# An antibody Fv against a loop and helix of a TrfB domain protein

The surface covered by the binder was a short loop and the beginning of the helix that follows it. It belonged to a TrfB transcriptional repressor protein domain-containing protein from Acinetobacter, of which the sequence shown may be a single domain.

Target sequence: MAGKSIYPNAITSEQWDDLLPCLDSMLDRTKTYCKEVLVNGKSVAEVAKKYDLQRQVVNKSVSKVYAIFSKKNAGKKDWVKLTIFVPKNVAQEILEIEKREHQSIGLNKSM

Starting antibody Fv: VH: QVQLVQSGAEVKKPGASVKVSCKASGYTITDYEMHWVRQAPGQGLEWMGYIFQADGIIKYNEKFKGKATMTSDTSASTAYMELSSLRSDDTAVYYCARITPTTHSLLYWGQGTTVTVSS VL: DIVMTQSPSTLSASVGDRVTITCKASQSIDDGLAWYQQKPGKAPKLLISDADTLQSGVPSRFSGSGSGTEFTLTISSLQPDDFATYFCQQQFSTPFTFGQGTKLEIK

Backbone model:
């Protein structure tokens, strides 16, 4: 990577959508420019200029979103998304396995 | 200088509708959330929702879904709130308000529009 | 919905007094709280955002503190202009509910 990055481009569009219910405290404008950085890979400087903000304001907001994301996904470092076509009874078994694995990590209740 | 000027007082009968306007000046209306807050006579403040036109986002307090409809007209720099199927308990002062640049806190307020619903 | 409960409902005080108004949330709202002042027949005026950040143009005798579930608004030396109704509002989760208000009256 050219230059140091404070925040890797590390949130997928799907992860962002899952994160949104946790972000009500943030302005929609703030969520919009944080998404441009974290999901779309735009630089903090570019976003700061576009929205007429100081870089520190954008950095602080992006850092806050990433902290919330990291907390929500604690214990999931080796998780993957599967898109598969399986018999109905196998699908139910897979969903039960997924539910069990979610319960075994520290997400429950500041868990 | 940011200013919000609301439409005048309305007297309506039950079952009617009313559309309150909020004309914004001194800023670009799509850049900030516009919130609506009501205050029944002698009562506290009640948050109704907001519209953020830039992204087409509208958030309603569930209590007012089906009662209130928030819209805006960017070319007129005006936000609107329509109340349908009016009842006497919809009698209140209705405020529009714009947020601060960094929080959902309501910094600039319209003067309020009194809506009176009586038989 | 997050319920915001203010206390006291009415507070009588004299010019020069230090007064404290409390706002309690039914669940943690971090620092997502605003305080407003309202005089009869007027729109509310923002005093404090983010629990403790004084809005520009608001006198320094106003201060806010708290996080989580308990928050306070303090007026260090009450002035005649401060007799009004005060509201808190949480801004953590929609709907952004207000407290029921605290009326500050002259003793």
């Amino acid at each position: 990577m050219a230059g140091k990055s404070i925040y890797p481009n590390a949130i997928t569009s799907e992860q962002w959508d899952d994160l949104l219910p946790c972000l009500d405290s943030m302005l929609d404008r703030t969520k919009t420019y944080c998404k441009e950085v974290l999901v779309n890979g735009k630089s903090v400087a570019e976003v700061a200029k576009k929205y007429d903000l100081q870089r520190q304001v954008v950095n602080k907001s992006v850092s806050k979103v990433y902290a919330i994301f990291s907390k929500k996904n604690a214990g999931k470092k080796d998780w993957v998304k599967l898109t598969i076509f399986v018999p109905k009874n196998v699908a139910q078994e897979i969903l039960e396995i997924e539910k069990r694995e979610h319960q075994s990590i520290g997400l429950n209740k500041s868990m | 200088q940011v200013q919000l000027v609301q439409s005048g007082a309305e007297v309506k009968k039950p079952g009617a509708s009313v559309k309150v306007s909020c004309k914004a000046s001194g800023y670009t209306i799509t850049d900030y959330e516009m919130h609506w807050v009501r205050q029944a006579p002698g009562q506290g403040l009640e948050w109704m929702g907001y519209i953020f036109q830039a992204d087409g986002i509208i958030k309603y307090n569930e209590k007012f879904k089906g009662k209130a409809t928030m819209t805006s007209d960017t070319s007129a720099s005006t936000a609107y709130m329509e109340l349908s199927s009016l009842r006497s308990d919809d009698t209140a002062v209705y405020y529009c308000a714009r947020i601060t640049p960094t929080t959902h806190s309501l910094l600039y307020w319209g003067q309020g529009t009194t809506v009176t619903v009586s038989s | 919905d997050i319920v915001m409960t203010q206390s006291p409902s009415t507070l009588s005080a004299s010019v020069g007094d230090r007064v404290t108004i409390t706002c309690k949330a039914s669940q943690s709202i971090d620092d997502g709280l605003a305080w407003y002042q309202q005089k009869p027949g007027k729109a509310p005026k923002l005093l404090i955002s983010d629990a403790d950040t004084l809005q520009s143009g608001v006198p320094s005798r106003f201060s806010g503190s708290g996080s989580g579930t308990e928050f306070t608004l303090t007026i260090s030396s009450l002035q005649p202009d401060d007799f009004a109704t005060y509201f808190c509002q949480q801004q953590f989760s929609t709907p952004f509910t207000f407290g029921q208000g605290t009326k500050l009256e002259i003793k």

The target loop comprised D24, S25, M26 and L27, and the helix contributed D28, R29, K31 and T32. Binder residues are marked HC for the heavy chain and LC for the light chain, and are numbered sequentially along each chain. All structures and outcomes were computed rather than measured, with each effect judged by comparing predicted interfaces. Every candidate was made from, and compared with, the best design so far, called the parent sequence.

## CDR-L3 and the target loop

The first candidate, LC F92R, probably lost affinity, according to the prediction. It exchanged an aromatic ring in CDR-L3 for a long, positively charged side chain. Neither it nor the starting design could be placed reliably on the target, so no contact explained the loss.

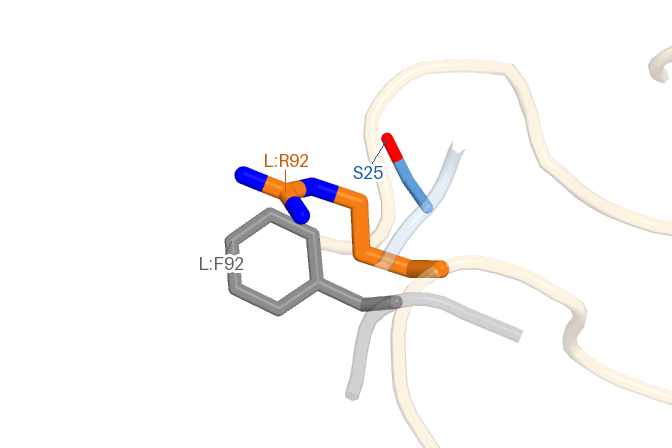
LC F92R is shown near target S25, with the old side chain in gray, the new one in orange and the target in blue. These views use one predicted model apiece and draw its polar contacts as dashes; only those that persist from model to model count as bonds in the text.

The binder was next changed by LC T94F, and the predicted result was enhanced binding. Where the threonine design had lacked a dependable binding mode, the phenylalanine lay against target D24 and hydrogen-bonded to it through its own backbone. The broad ring may have helped settle CDR-L3 against the loop. This candidate became the parent sequence.

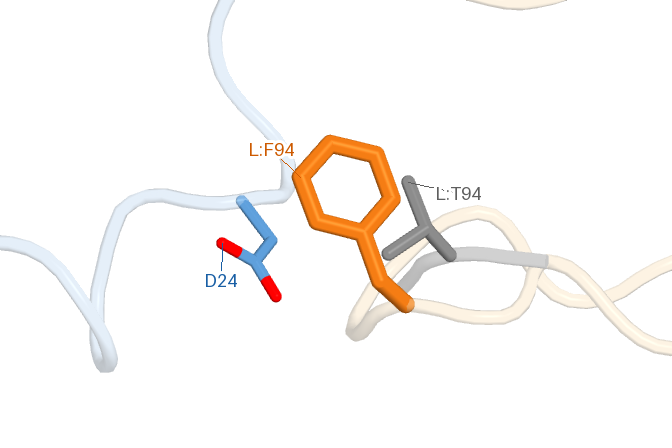
LC T94F is shown with target D24.

## CDR-H1, CDR-H2 and the start of the helix

Set against this parent sequence, HC F52E was a weaker predicted binder. The phenylalanine in CDR-H2 had rested on target D28 and R29, whereas glutamate made no lasting contact. Although an acid might have paired with the arginine, it removed a flat packing surface and may also have been repelled by the aspartate.

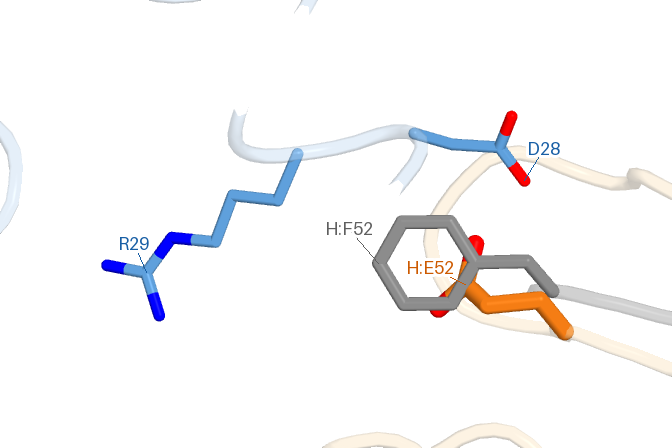
HC F52E is shown with target D28 and R29.

In the HC E33K candidate, modelled recognition of the target was far poorer. The glutamate in CDR-H1 had sat close to target D28, an unfavorable meeting of negative charges, yet with lysine the complex lost its defined arrangement. Reversing the charge was evidently insufficient, perhaps because the long side chain did not fit.

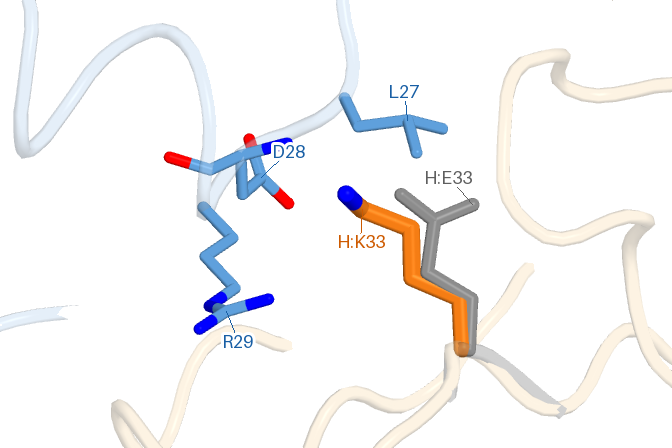
HC E33K is overlaid on the parent pose, beside target L27, D28 and R29.

## The CDRs around the loop and its junction with the helix

The prediction for HC Q53P + LC F92K + LC S93K was a large loss in affinity. Beforehand, HC Q53 had made no stable contact, LC F92 had shared a backbone-to-backbone hydrogen bond with target S25, and LC S93 had grazed target D24. Afterward, no reliable placement emerged. Proline may have distorted CDR-H2, or the adjacent lysines may have unsettled CDR-L3, but their effects could not be separated.

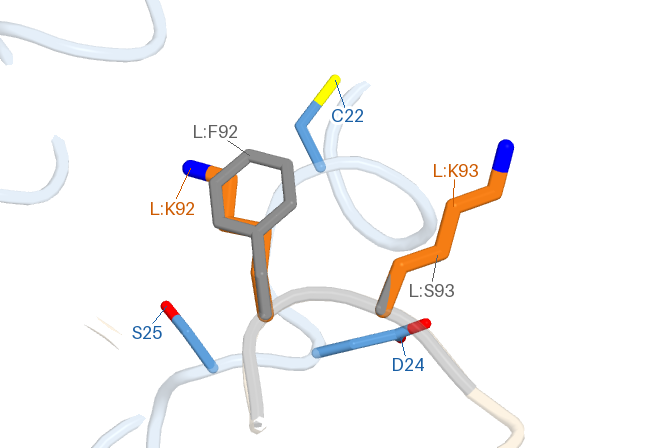
LC F92K + LC S93K is overlaid on the parent pose, beside target C22, D24 and S25.

Changing the binder by HC H104R severely impaired predicted binding. This CDR-H3 histidine had hydrogen-bonded to the backbone of target D24 and M26 while nestling against S25, M26 and L27. With arginine, the binding mode became uncertain. Arginine also donates hydrogen bonds, but its greater reach probably misplaced the donors.

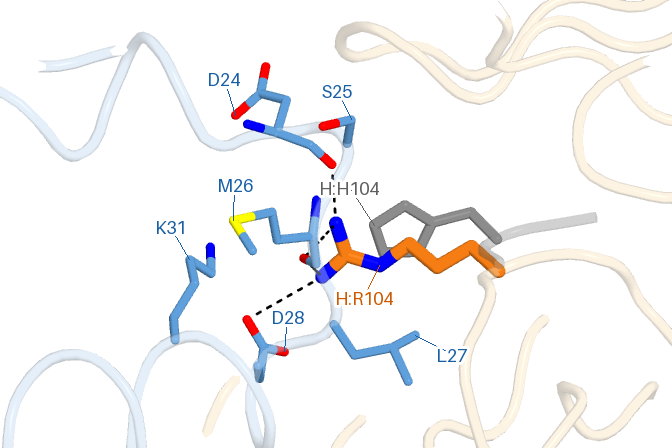
HC H104R is shown with target D24 through D28 and K31.

Compared with the parent sequence, HC H104I + LC F92T + LC F94K was a far weaker binder in the model. The original residues had all engaged the target loop: HC H104 along D24 to L27, LC F92 at S25 and LC F94 at D24. The candidate found no convincing position. Isoleucine cannot form histidine's side-chain hydrogen bonds, although either LC substitution could also have contributed.

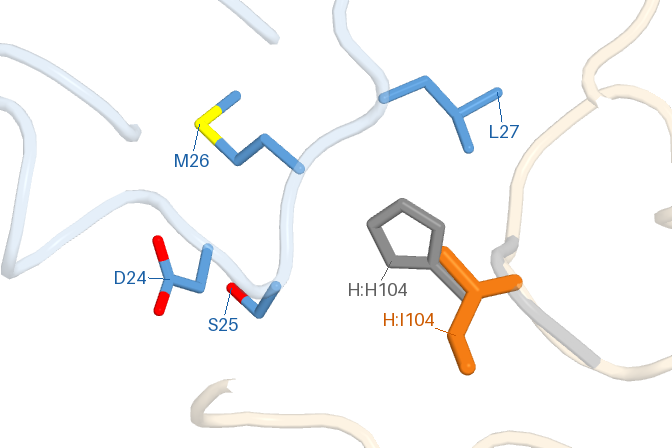
HC H104I is overlaid on the parent pose, beside target D24 through L27.

With HC E33F, predicted recognition was much poorer. Phenylalanine removed the negative charge near target D28, but left the complex without a trustworthy arrangement. Together with the lysine result, this suggested that the position had little tolerance for a larger side chain, whether charged or neutral.

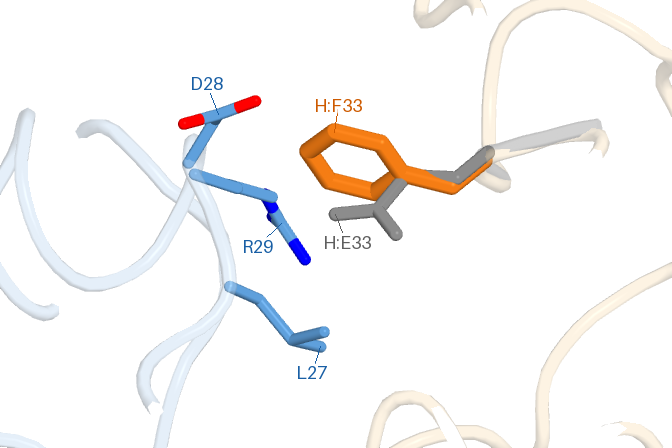
HC E33F is overlaid on the parent pose, beside target L27, D28 and R29.

For HC H104Q, the calculation pointed to a large drop in affinity. Glutamine can often mimic histidine's hydrogen bonding, but here the contacts along target D24 to L27 gave way to an uncertain placement. Polarity alone seemed inadequate without the flat, rigid ring.

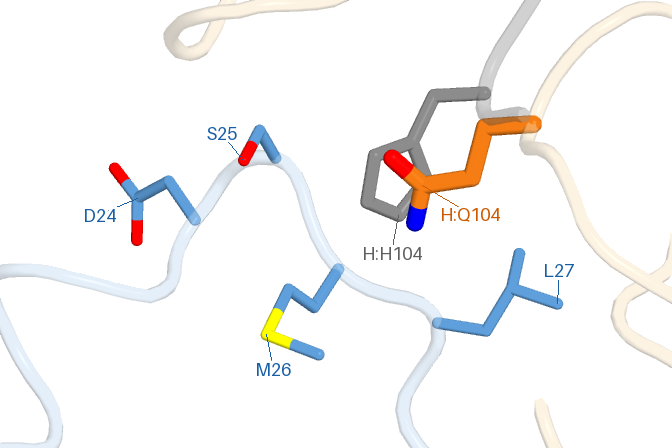
HC H104Q is shown with target D24, S25, M26 and L27.

The substitution LC Q91V had essentially no net effect on computed binding. Glutamine had only brushed target S25, and valine did the same. This CDR-L3 position appeared too peripheral for the difference between an amide and a small hydrophobic group to matter. The parent sequence kept its glutamine.

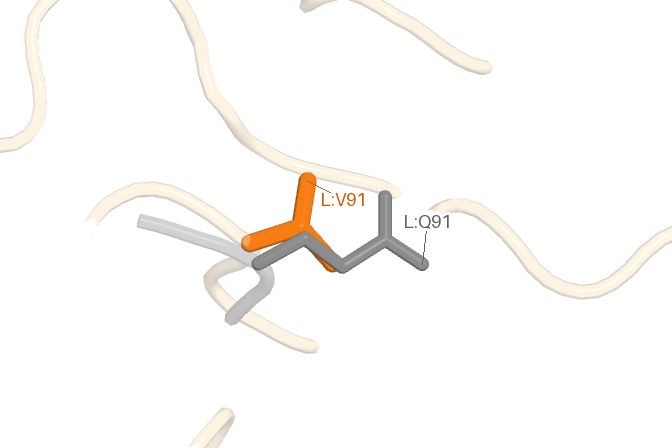
LC Q91V is shown, with no target residue near enough to be drawn.

Set against the parent sequence, HC E33N was a stronger predicted binder. The close approach of like charges was replaced by a hydrogen bond to target D28. Asparagine is neutral, shorter than glutamate and able to donate a hydrogen bond to a carboxylate, so it plausibly relieved the repulsion without the bulk of lysine or phenylalanine. It was carried forward alongside LC T94F.

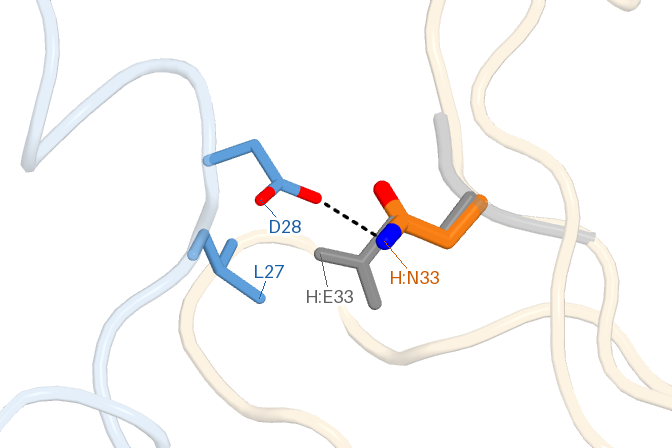
HC E33N is shown with target L27 and D28.

When LC Q91V was tried in this new parent sequence, modelled recognition remained about the same. Either side chain again made only glancing contact with target S25, consistent with a position at the margin of the interface. The substitution was not retained.

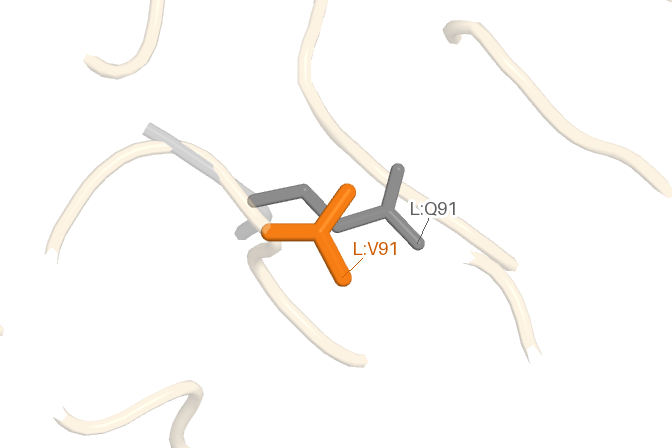
LC Q91V is shown in close-up, without any target residue in drawing range.

## CDR-H3 and the target loop

Revisited in the presence of HC N33, HC H104Q gave a large expected loss in affinity. This time the contacts could be compared. Like histidine, glutamate bonded to the backbone of target D24 and lay against S25 and L27. However, the hydrogen bond to the target M26 backbone disappeared, as did that between HC N33 and target D28. The histidine may therefore have both held the loop and aligned neighboring parts of the interface.

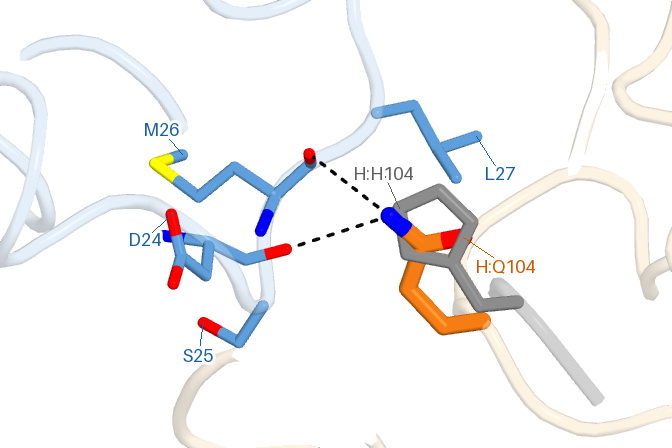
HC H104Q is shown beside target D24 through L27.

The binder was then altered by HC T102I, and predicted binding was impaired. Threonine and isoleucine each made only marginal contact with target L27, so the added hydrophobic surface brought no evident packing against the leucine. The contacts did not explain the decline.

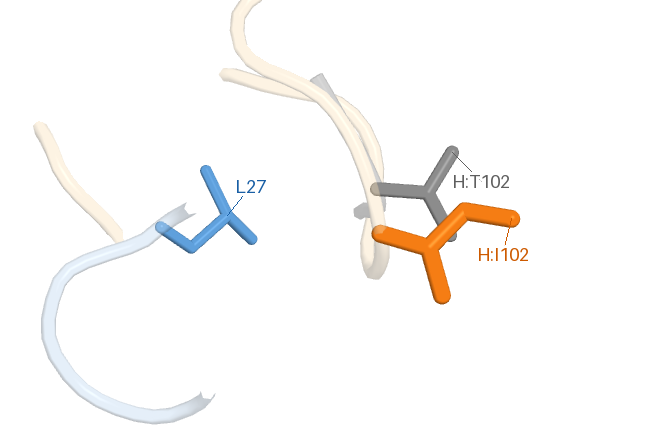
HC T102I is shown with target L27.

Relative to the parent sequence, HC H104A was computed to be a far weaker binder. Alanine removed the ring that had bonded to the backbone of target D24 and M26 and pressed against S25 and L27, and no dependable complex remained. Since shortening this side chain fared badly, as had arginine and glutamine, the site appeared to need histidine's particular shape and hydrogen bonding.

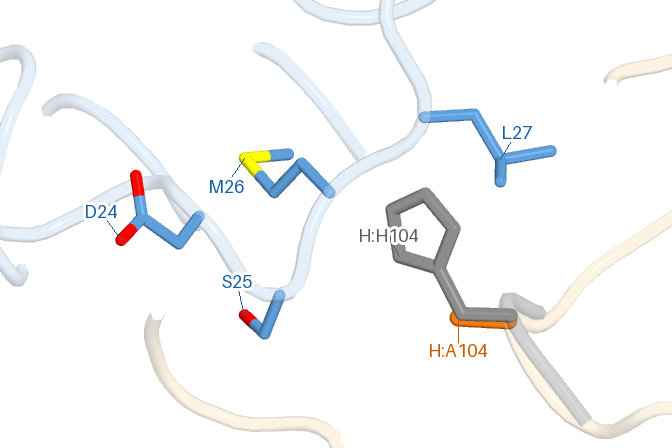
HC H104A is overlaid on the parent pose, beside target D24, S25, M26 and L27.

## Both chains along target D24 to D28

In the HC I99T + LC F92L + LC S93K candidate, predicted recognition was better. The substituted positions kept their earlier roles: HC T99 lay against target L27, LC L92 retained the backbone-to-backbone bond with target S25, and LC K93 only skimmed target D24.

The new contacts arose elsewhere. HC N33 added a hydrogen bond to the backbone of target D28, and HC H104 regained packing against target M26, which had lapsed after HC E33N. A subtle reseating of the binder could account for this, but no single substitution could be credited. All three entered the parent sequence.

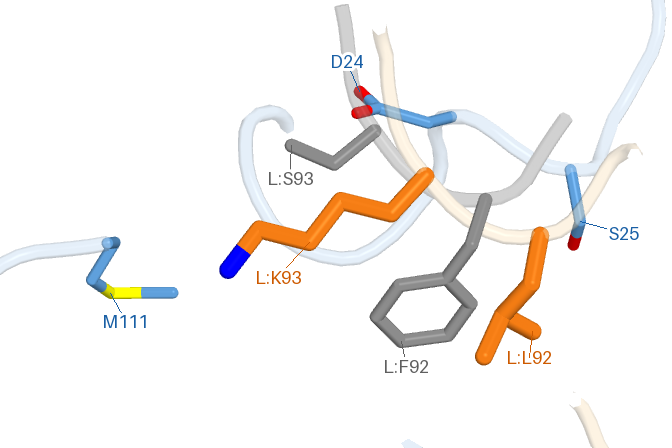
LC F92L + LC S93K is shown with target D24, S25 and M111.

For HC N33T + LC K93L + LC F94A, the predicted outcome was a large loss in affinity. HC T33 lacked asparagine's hydrogen bonds to target D28 and merely grazed target L27. LC A94 kept the backbone bond to target D24 but lost the ring's packing, and HC H104 no longer rested on target M26. In return, LC L93 packed against target D24, which lysine had hardly reached, and HC K59 formed a salt bridge with the same aspartate. These additions apparently failed to offset the losses, though the cost of each substitution remained unknown.

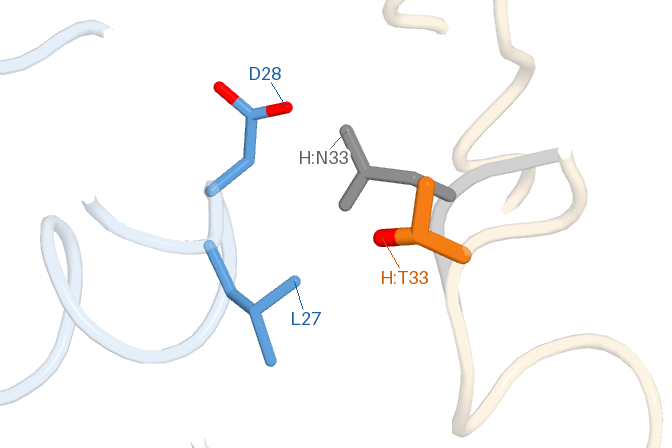
HC N33T is shown with target L27 and D28.

## The interface as a whole

The best design carried HC E33N + HC I99T + LC F92L + LC S93K + LC T94F. It was predicted to bind far better than the starting design, with moderate confidence in the modelled interface.

Final sequence: VH: QVQLVQSGAEVKKPGASVKVSCKASGYTITDYNMHWVRQAPGQGLEWMGYIFQADGIIKYNEKFKGKATMTSDTSASTAYMELSSLRSDDTAVYYCARTTPTTHSLLYWGQGTTVTVSS VL: DIVMTQSPSTLSASVGDRVTITCKASQSIDDGLAWYQQKPGKAPKLLISDADTLQSGVPSRFSGSGSGTEFTLTISSLQPDDFATYFCQQQLKFPFTFGQGTKLEIK

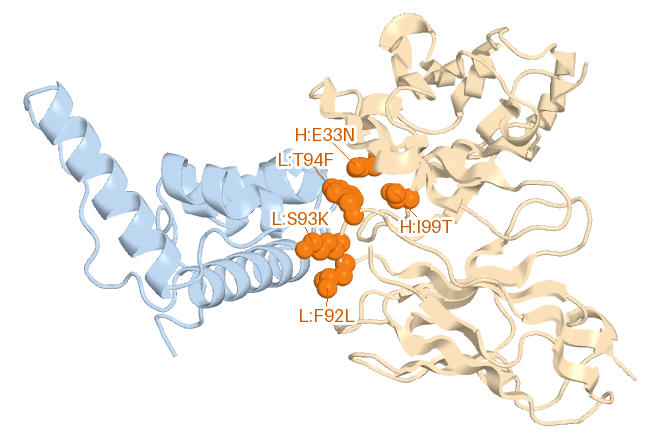
The final complex is shown with the target in pale blue, the binder in pale orange and the side chains that differ from the start as orange spheres.

Along the target loop, the predictions favored histidine at HC 104, bonding to the backbone of target D24 and M26 while packing from S25 to L27. They also favored phenylalanine at LC 94, which joined LC F96 against target D24. LC 92 bonded to target S25 through its backbone as either phenylalanine or leucine, and HC 99 met target L27 as either isoleucine or threonine. LC 91 accepted glutamine or valine about equally.

At the helix, the predictions favored a compact, neutral amide at HC 33 to bond with target D28, and an aromatic ring at HC 52 over target D28 and R29. HC Y50 and HC I57 also packed against target D28, the tyrosine adding a hydrogen bond, although neither was varied.

The predictions argued against replacing HC H104, placing an acid at HC 33 or HC 52, enlarging HC 33, or putting isoleucine at HC 102. They likewise gave no support to adding positive charge merely because the site contained aspartates: lysine at HC 33 and arginine at HC 104 or LC 92 were all disfavored. The preferred binder met this surface mainly with close-fitting rings and well-placed neutral hydrogen-bond donors.